# Reading a nanobody interface with aspartate 1-decarboxylase

The target is bacterial aspartate 1-decarboxylase: MKRMILKSLIHGAVVKEANIDYVGSITIDEELMEKSGLSENETVFVVDRSNGNRIYTYVIKGDRGSGMIAMNGAAAHRVKEGDVIDIMAFVLSEGQINPLAIEVNDSNGFLRNIDSDRL

The starting binder is a nanobody: DVQLVESGGGSVQAGGSLRLSCAASGKTLKFSAMGWFRQAPGKEREGVAAGYRASDVTYYADSVKGRFTVSLDNAENTVYLQMNSLKPEDTALYYCAAKRPPRGSMRDESGYDYWGQGTQVTVSS

Predicted structure:
Amino acid sequence: MKRMILKSLIHGAVVKEANIDYVGSITIDEELMEKSGLSENETVFVVDRSNGNRIYTYVIKGDRGSGMIAMNGAAAHRVKEGDVIDIMAFVLSEGQINPLAIEVNDSNGFLRNIDSDRL
Amino acid sequence: DVQLVESGGGSVQAGGSLRLSCAASGKTLKFSAMGWFRQAPGKEREGVAAGYRASDVTYYADSVKGRFTVSLDNAENTVYLQMNSLKPEDTALYYCAAKRPPRGSMRDESGYDYWGQGTQVTVSS
């Protein structure tokens, strides 16, 4: 039986920009994409810890090492500049997987991997 | 409908300084990044310096590091380039550019959707 299983997590990111007049997407610093196993155009779910909103969108590549996390287009109605968010991706899997889960600091710098036992 | 307007170009002797500025005219969109590119005669356009509105991250070409400083005034949607210790090889047409959204690298011109007409900087020996 296939299940939607957590594949990627970026925990505690701070939204740097939110603009409703862009094409819908989330911009993610390329280093954070690599550390969490995200690819450009991949679907992600965003949970906003600041207001409880939840959305999904797709990833576009941001400048490596910039700390850029930007909500583009309609997502910016729900997730605002300055909000703290979690970014998740899921995969269809028949078995258990070990997700690539990372924690970031308040400048969106990589802090550490999060062990699957602690999720 | 958005126009980027450069100013501050001119002629200066080697070792001198110039300050370029660039502002959007008309109804102003909020840009994710603004920066400067330059083109010398017979050469391809190259990135000089850029910065993001929402972070401290800046880019400088190796040839200008330590001599040029880019800065953004988010309230006026304006980017500046302070050019010190100018050399004859800095002679070029300098273009202001801006991007929305923050896609890709600010080093690459392919992500910049808005361009000014350019301002000439000439450095004589």

The site spans target strands bearing Glu17, Thr27, Ile60 and Ala70, and loops bearing Lys16, Tyr22, Asp63, Ser66 and Met68. Below, residues belong to the binder unless labelled as the target's, and numbering is sequential along each chain.

All structures here are computed, so every effect on binding is a prediction rather than a measurement. Each mutant is made from the incumbent, the best design so far.

## 1. S55Y, G104L

Q: Ser55 in CDR2 grazes target Ser66, while Gly104 in CDR3 makes backbone hydrogen bonds with target Lys61 and Asp63. What do larger side chains do?

A: They are predicted to be strongly deleterious, and no reliable binding mode emerges. Leucine may disturb the backbone pairing, though tyrosine could also be responsible.

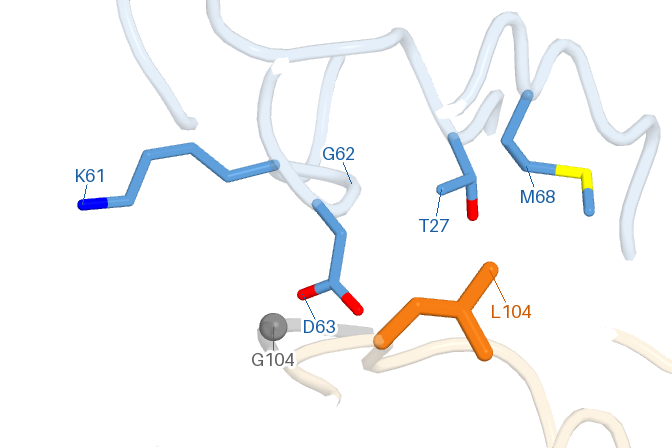
G104L near target Lys61 and Asp63, with the old side chain gray, the new orange and target residues blue. Dashes in these pictures mark polar contacts in a single prediction; a bond that most other predictions lack is treated as absent in the text.

## 2. A54S, G111D

Q: Ala54 in CDR2 rests against target Lys16; Gly111 in CDR3 has no lasting contact. How do polar replacements fare?

A: The mutant outperforms the start in silico and becomes the incumbent. Ser54 keeps target Lys16 and adds packing and a hydrogen bond with target Glu17, while Asp111 stays unengaged. The hydroxyl plausibly helps, but is not tested alone.

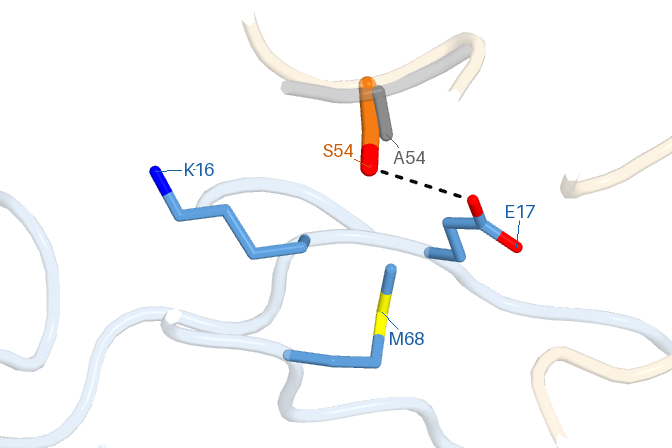
A54S beside target Lys16, Glu17 and Met68.

## 3. L29F, S54E, S105G

Q: Ser54 bonds to target Glu17, while Leu29 in CDR1 and Ser105 in CDR3 brush target Asp21 and Asp63, respectively. What if all three change?

A: The mutant underperforms badly in silico, with no dependable placement. Glutamate at 54 may repel target Glu17.

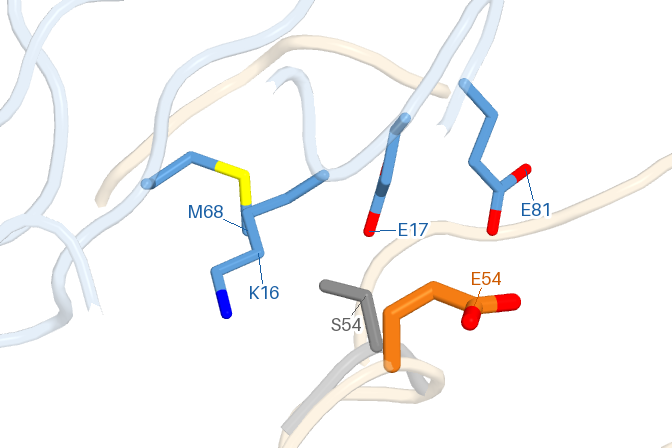
S54E overlaid on the incumbent's pose, near target Lys16 and Glu17.

## 4. S32D, R53Y, S54E

Q: Ser32 in CDR1 skims target Glu17, Ser54 bonds to it, and Arg53 in CDR2 forms salt bridges with target Glu17 and Glu81. How does a more acidic patch compare?

A: It is predicted to be strongly deleterious. The complex is uncertain, but trading a positive charge for acids beside target glutamates probably causes repulsion.

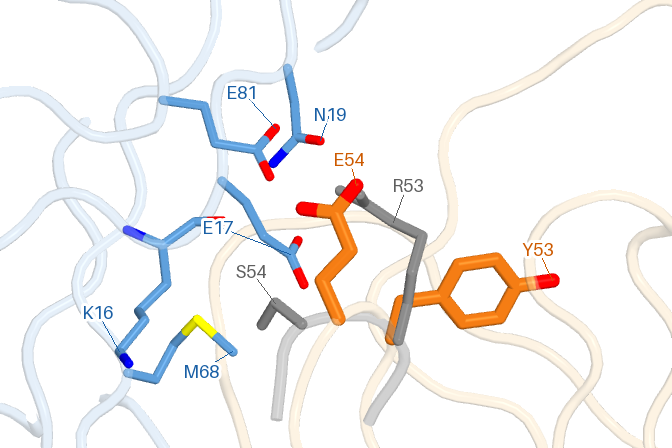
S54E and R53Y overlaid on the incumbent's pose, near target Glu17 and Glu81.

## 5. L29E, Y52S, R100K

Q: Tyr52 in CDR2 hydrogen-bonds to target Asp63 and lies against target Met68. Leu29 and CDR3's Arg100 graze target Asp21, and Arg100 also target Tyr22. What follows from replacing them?

A: The mutant underperforms in silico and cannot be placed reliably. Serine probably lacks the reach and packing surface of tyrosine.

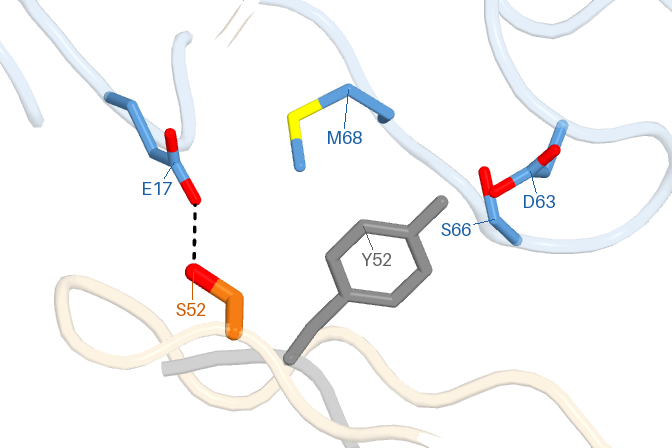
Y52S near target Asp63, Ser66 and Met68.

## 6. R100L, P102T

Q: Arg100 lightly touches target Asp21 and Tyr22, while Pro102 nestles against target Thr27, Met68 and Ala70. How do these CDR3 mutations fare?

A: Together they are predicted to be highly deleterious, leaving the docking unresolved. Proline's rigid ring may both shape the loop and cover this largely nonpolar patch.

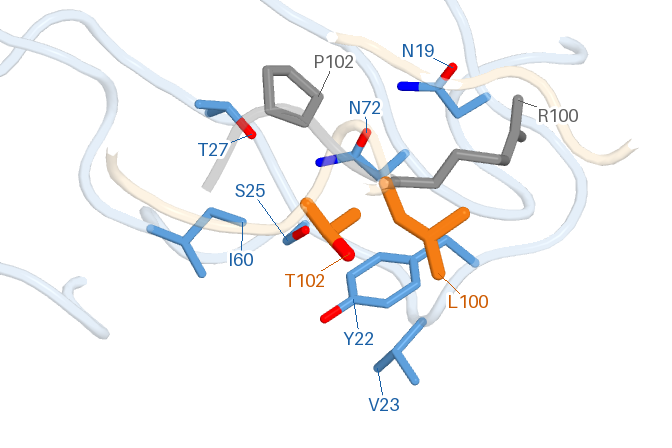
P102T and R100L overlaid on the incumbent's pose, near target Tyr22, Thr27 and Ile60.

## 7. S54Y, P102H

Q: Ser54 meets target Lys16 and Glu17, and Pro102 covers the patch around target Ala70. What do aromatic rings do here?

A: In silico, the mutant underperforms by a wide margin. No trustworthy arrangement appears; either ring may be too bulky.

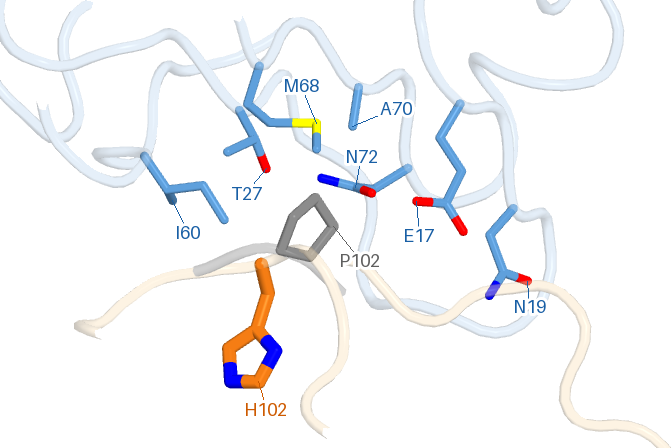
P102H near target Thr27, Met68 and Ala70.

## 8. S54D, R103K

Q: Ser54 bonds to target Glu17, and Arg103 in CDR3 leans on target Ile60. What about aspartate and lysine?

A: A strongly deleterious effect is predicted, without a clear binding geometry. Since lysine preserves the charge at 103, suspicion falls on another acid beside target Glu17.

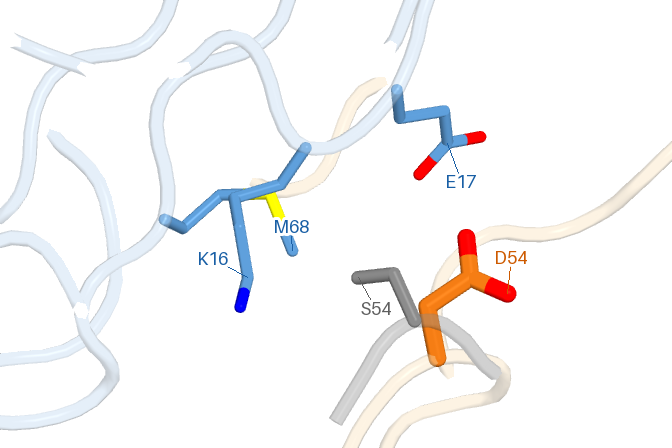
S54D beside target Lys16 and Glu17.

## 9. R53H, R100K

Q: Arg53 pairs with target Glu17 and Glu81, while Arg100 skims target Asp21 and Tyr22. How much do these arginines matter?

A: The change is predicted to be neutral, and the incumbent stays. His53 disengages and Val57 leaves target Ser66, but Lys100 settles against target Tyr22 and Pro101 reaches target Ile60. Either the gains offset the losses, or the salt bridges contribute little.

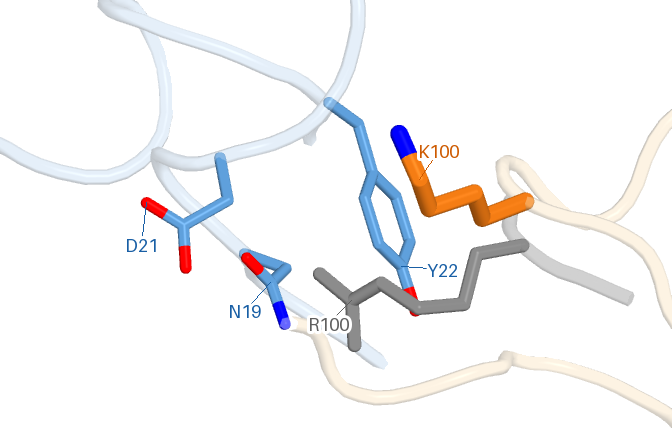
R100K near target Asn19, Asp21 and Tyr22.

## 10. P102T, G104R

Q: Pro102 contacts target Thr27, Met68 and Ala70; Gly104 pairs with the backbone of target Lys61 and Asp63. What happens when both change?

A: The mutant heavily underperforms in silico, its orientation uncertain. This fits a need for a particular CDR3 shape, without separating the mutations.

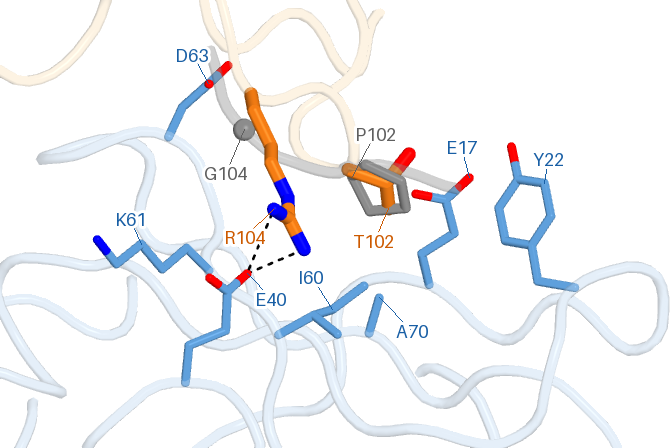
P102T and G104R near target Lys61, Asp63 and Ala70.

## 11. Y52F, S105A

Q: Tyr52 hydrogen-bonds to target Asp63, which Ser105 only brushes. What is the effect of removing both hydroxyls?

A: It is predicted to be strongly deleterious, and no convincing complex forms. Phenylalanine keeps the ring, which suggests that Tyr52's hydroxyl matters, although S105A may contribute.

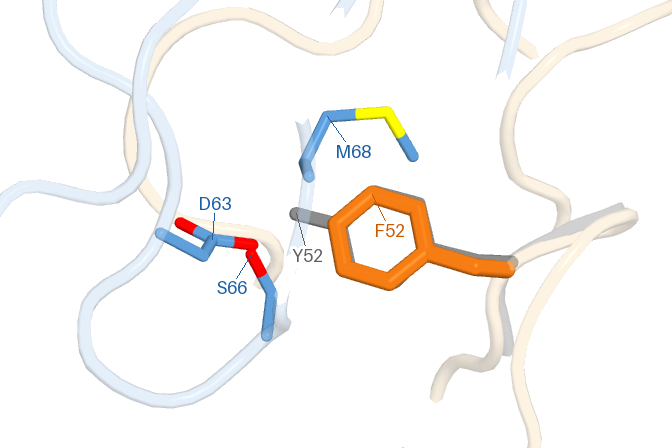
Y52F beside target Asp63, Ser66 and Met68.

## 12. Y52K, R53Q

Q: Tyr52 engages target Asp63 and Met68, and Arg53 target Glu17 and Glu81. What if the positive charge moves to 52?

A: This mutant underperforms severely in silico, with no settled position. Lysine could in principle pair with aspartate, but probably cannot replace tyrosine's flat surface and hydroxyl.

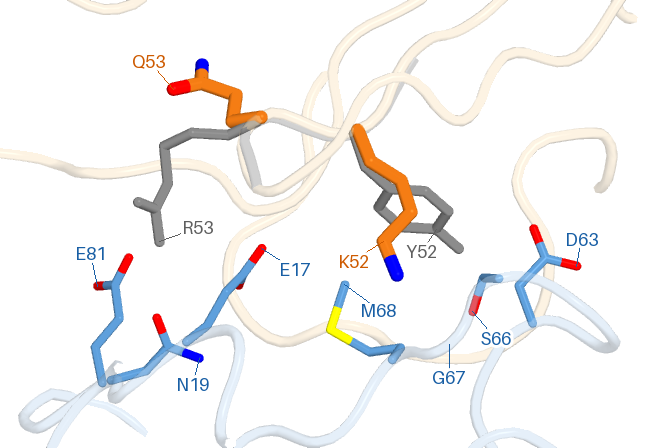
Y52K and R53Q overlaid on the incumbent's pose, near target Glu17, Asp63 and Met68.

## 13. P101S, P102V

Q: Pro101 lies against target Tyr22, and Pro102 against target Thr27, Met68 and Ala70. How does CDR3 fare without them?

A: The pair of mutations is predicted to be deleterious, and the interface is ill defined. Valine remains nonpolar, so lost rigidity is a plausible cause.

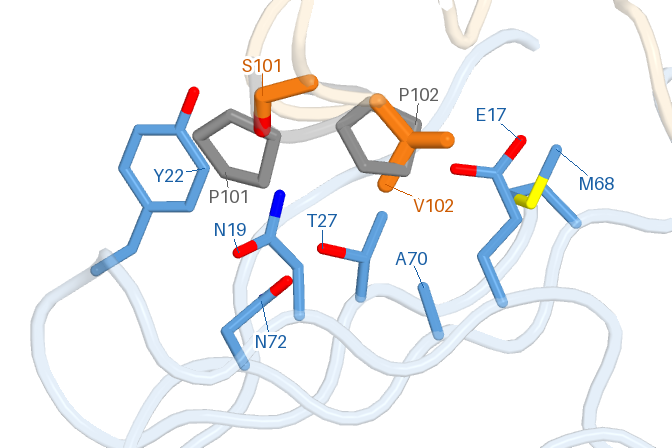
P102V and P101S near target Tyr22, Thr27 and Met68.

## 14. S55V, M106I

Q: Ser55 now has no persistent contact, and Met106 in CDR3 hydrogen-bonds through its backbone to target Asp63. What do branched, nonpolar replacements do?

A: They are predicted to be strongly beneficial, giving a new incumbent. Val55 packs against target Lys16 and Met68, while Ile106 keeps the backbone bond. Valine probably buries their nonpolar portions, though isoleucine may also help.

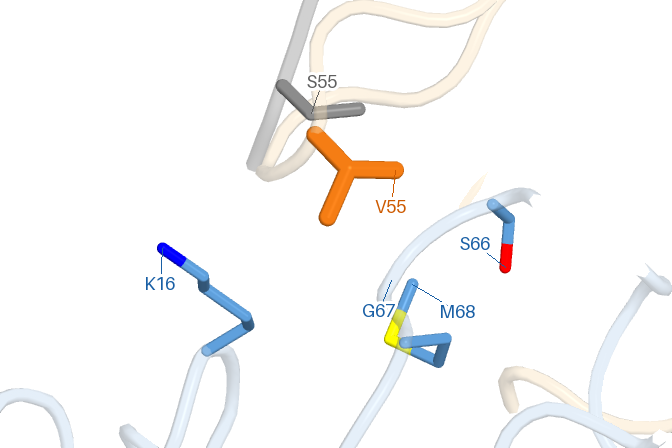
S55V beside target Lys16 and Met68.

## 15. R53Y, V57S, R103P

Q: Arg53 forms a salt bridge with target Glu17, Val57 in CDR2 touches target Ser66, and Arg103 rests on target Ile60. How does this combination compare?

A: It outperforms the incumbent in silico and replaces it. The binder shifts: Pro103 contacts target Glu17, Thr27, Met68 and Ala70, with a backbone hydrogen bond to that threonine. Tyr53 has no steady partner, and Ser57 retains target Ser66.

Tyr52 now bonds to the backbone of target Asp63 and Lys30 to target Asn19, while Ser54 loses target Lys16 and Arg100 its salt bridge with target Asp21. The added proline may stiffen CDR3 into a closer fit, but no mutation is isolated.

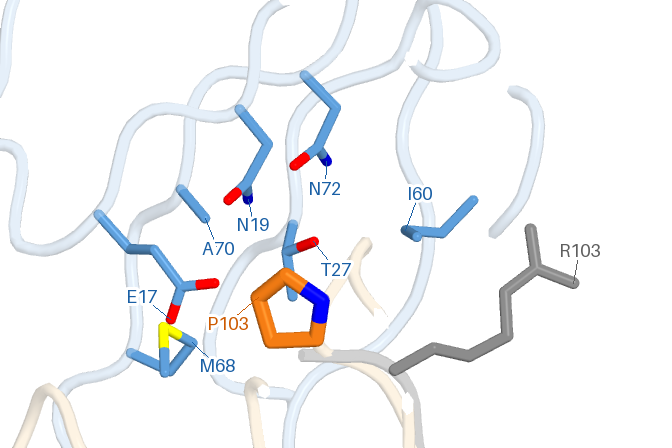
R103P among target Glu17, Thr27, Met68 and Ala70.

## 16. S54P, S105D

Q: Ser54 still bonds to target Glu17, and Ser105 now grazes target Lys61. What do proline and aspartate bring?

A: The mutant underperforms sharply in silico and lacks a credible placement. Proline removes the hydroxyl and may distort CDR2, while aspartate could repel target Asp63.

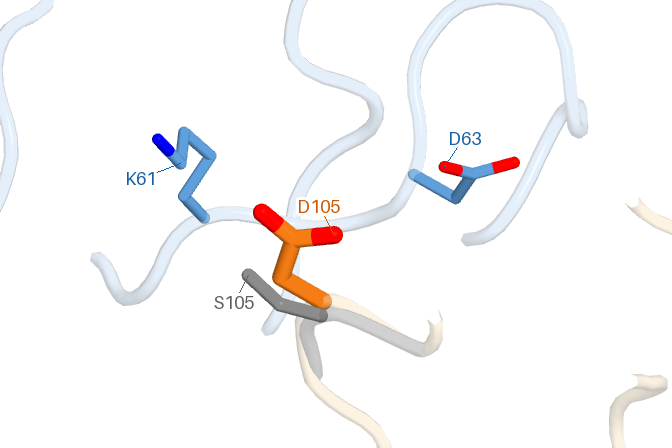
S105D near target Lys61 and Asp63.

## 17. Y52V, S57E, R100I

Q: Tyr52 contacts target Asp63, Ser66 and Met68, Ser57 touches target Ser66, and Arg100 hydrogen-bonds to target Tyr22. What comes of changing them?

A: The result is predicted to be strongly deleterious. Val52 scarcely reaches target Met68, Ile100 disengages, and Glu57 sits against target Ser66 and the like-charged target Asp63. Ile106 and Arg107 lose their packing and salt bridge, respectively, with that aspartate. Repulsion and lost packing probably combine.

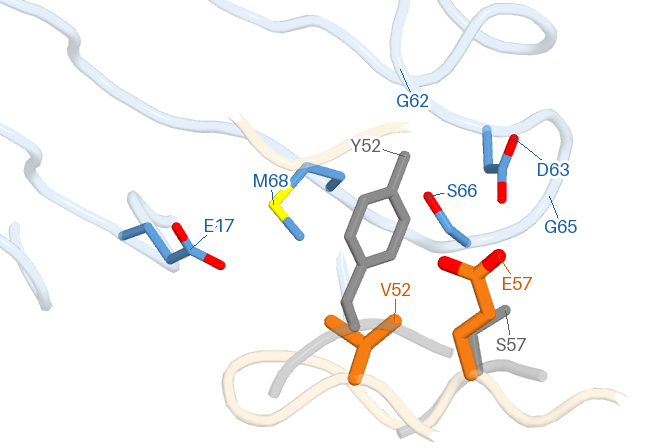
Y52V and S57E near target Asp63, Ser66 and Met68.

## The resulting design

Mutant 15 is the overall best and far outperforms the start in silico, with a confidently modelled interface. It carries R53Y, A54S, S55V, V57S, R103P, M106I and G111D.

Its sequence is: DVQLVESGGGSVQAGGSLRLSCAASGKTLKFSAMGWFRQAPGKEREGVAAGYYSVDSTYYADSVKGRFTVSLDNAENTVYLQMNSLKPEDTALYYCAAKRPPPGSIRDESDYDYWGQGTQVTVSS

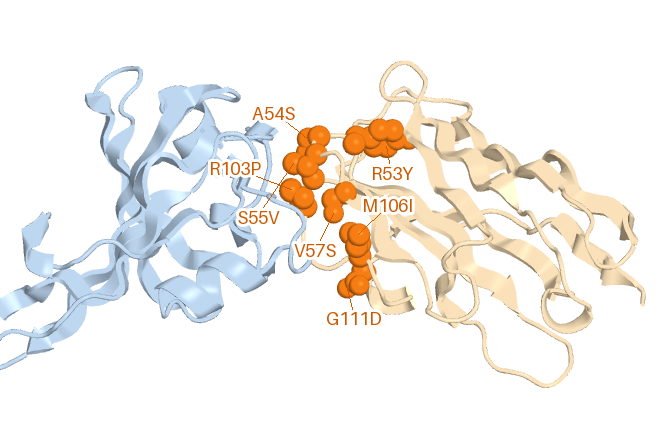
The final complex, with the target pale blue, the binder pale orange and side chains that differ from the start as orange spheres.

## What this target wants

In CDR2, the predictions favor tyrosine at 52 against target Asp63 and Met68, a small hydrogen-bond donor at 54 for target Glu17, and a compact nonpolar residue at 55 against target Lys16 and Met68. Arginine at 53 appears dispensable.

In CDR3, they favor prolines at 101 to 103, covering target Tyr22, Ile60, Thr27, Met68 and Ala70, followed by glycine at 104. Around this core, Ile106 and Arg107 engage target Asp63 and Arg100 bonds to target Tyr22, while CDR1's Lys30 and Ser32 bond to target Asn19 and Glu17, respectively.

The predictions disfavor acids facing target Glu17 or Asp63, bulk at 54 or 104, and replacing Tyr52 or Pro102. Because every mutant combines mutations, each of these preferences remains an inference.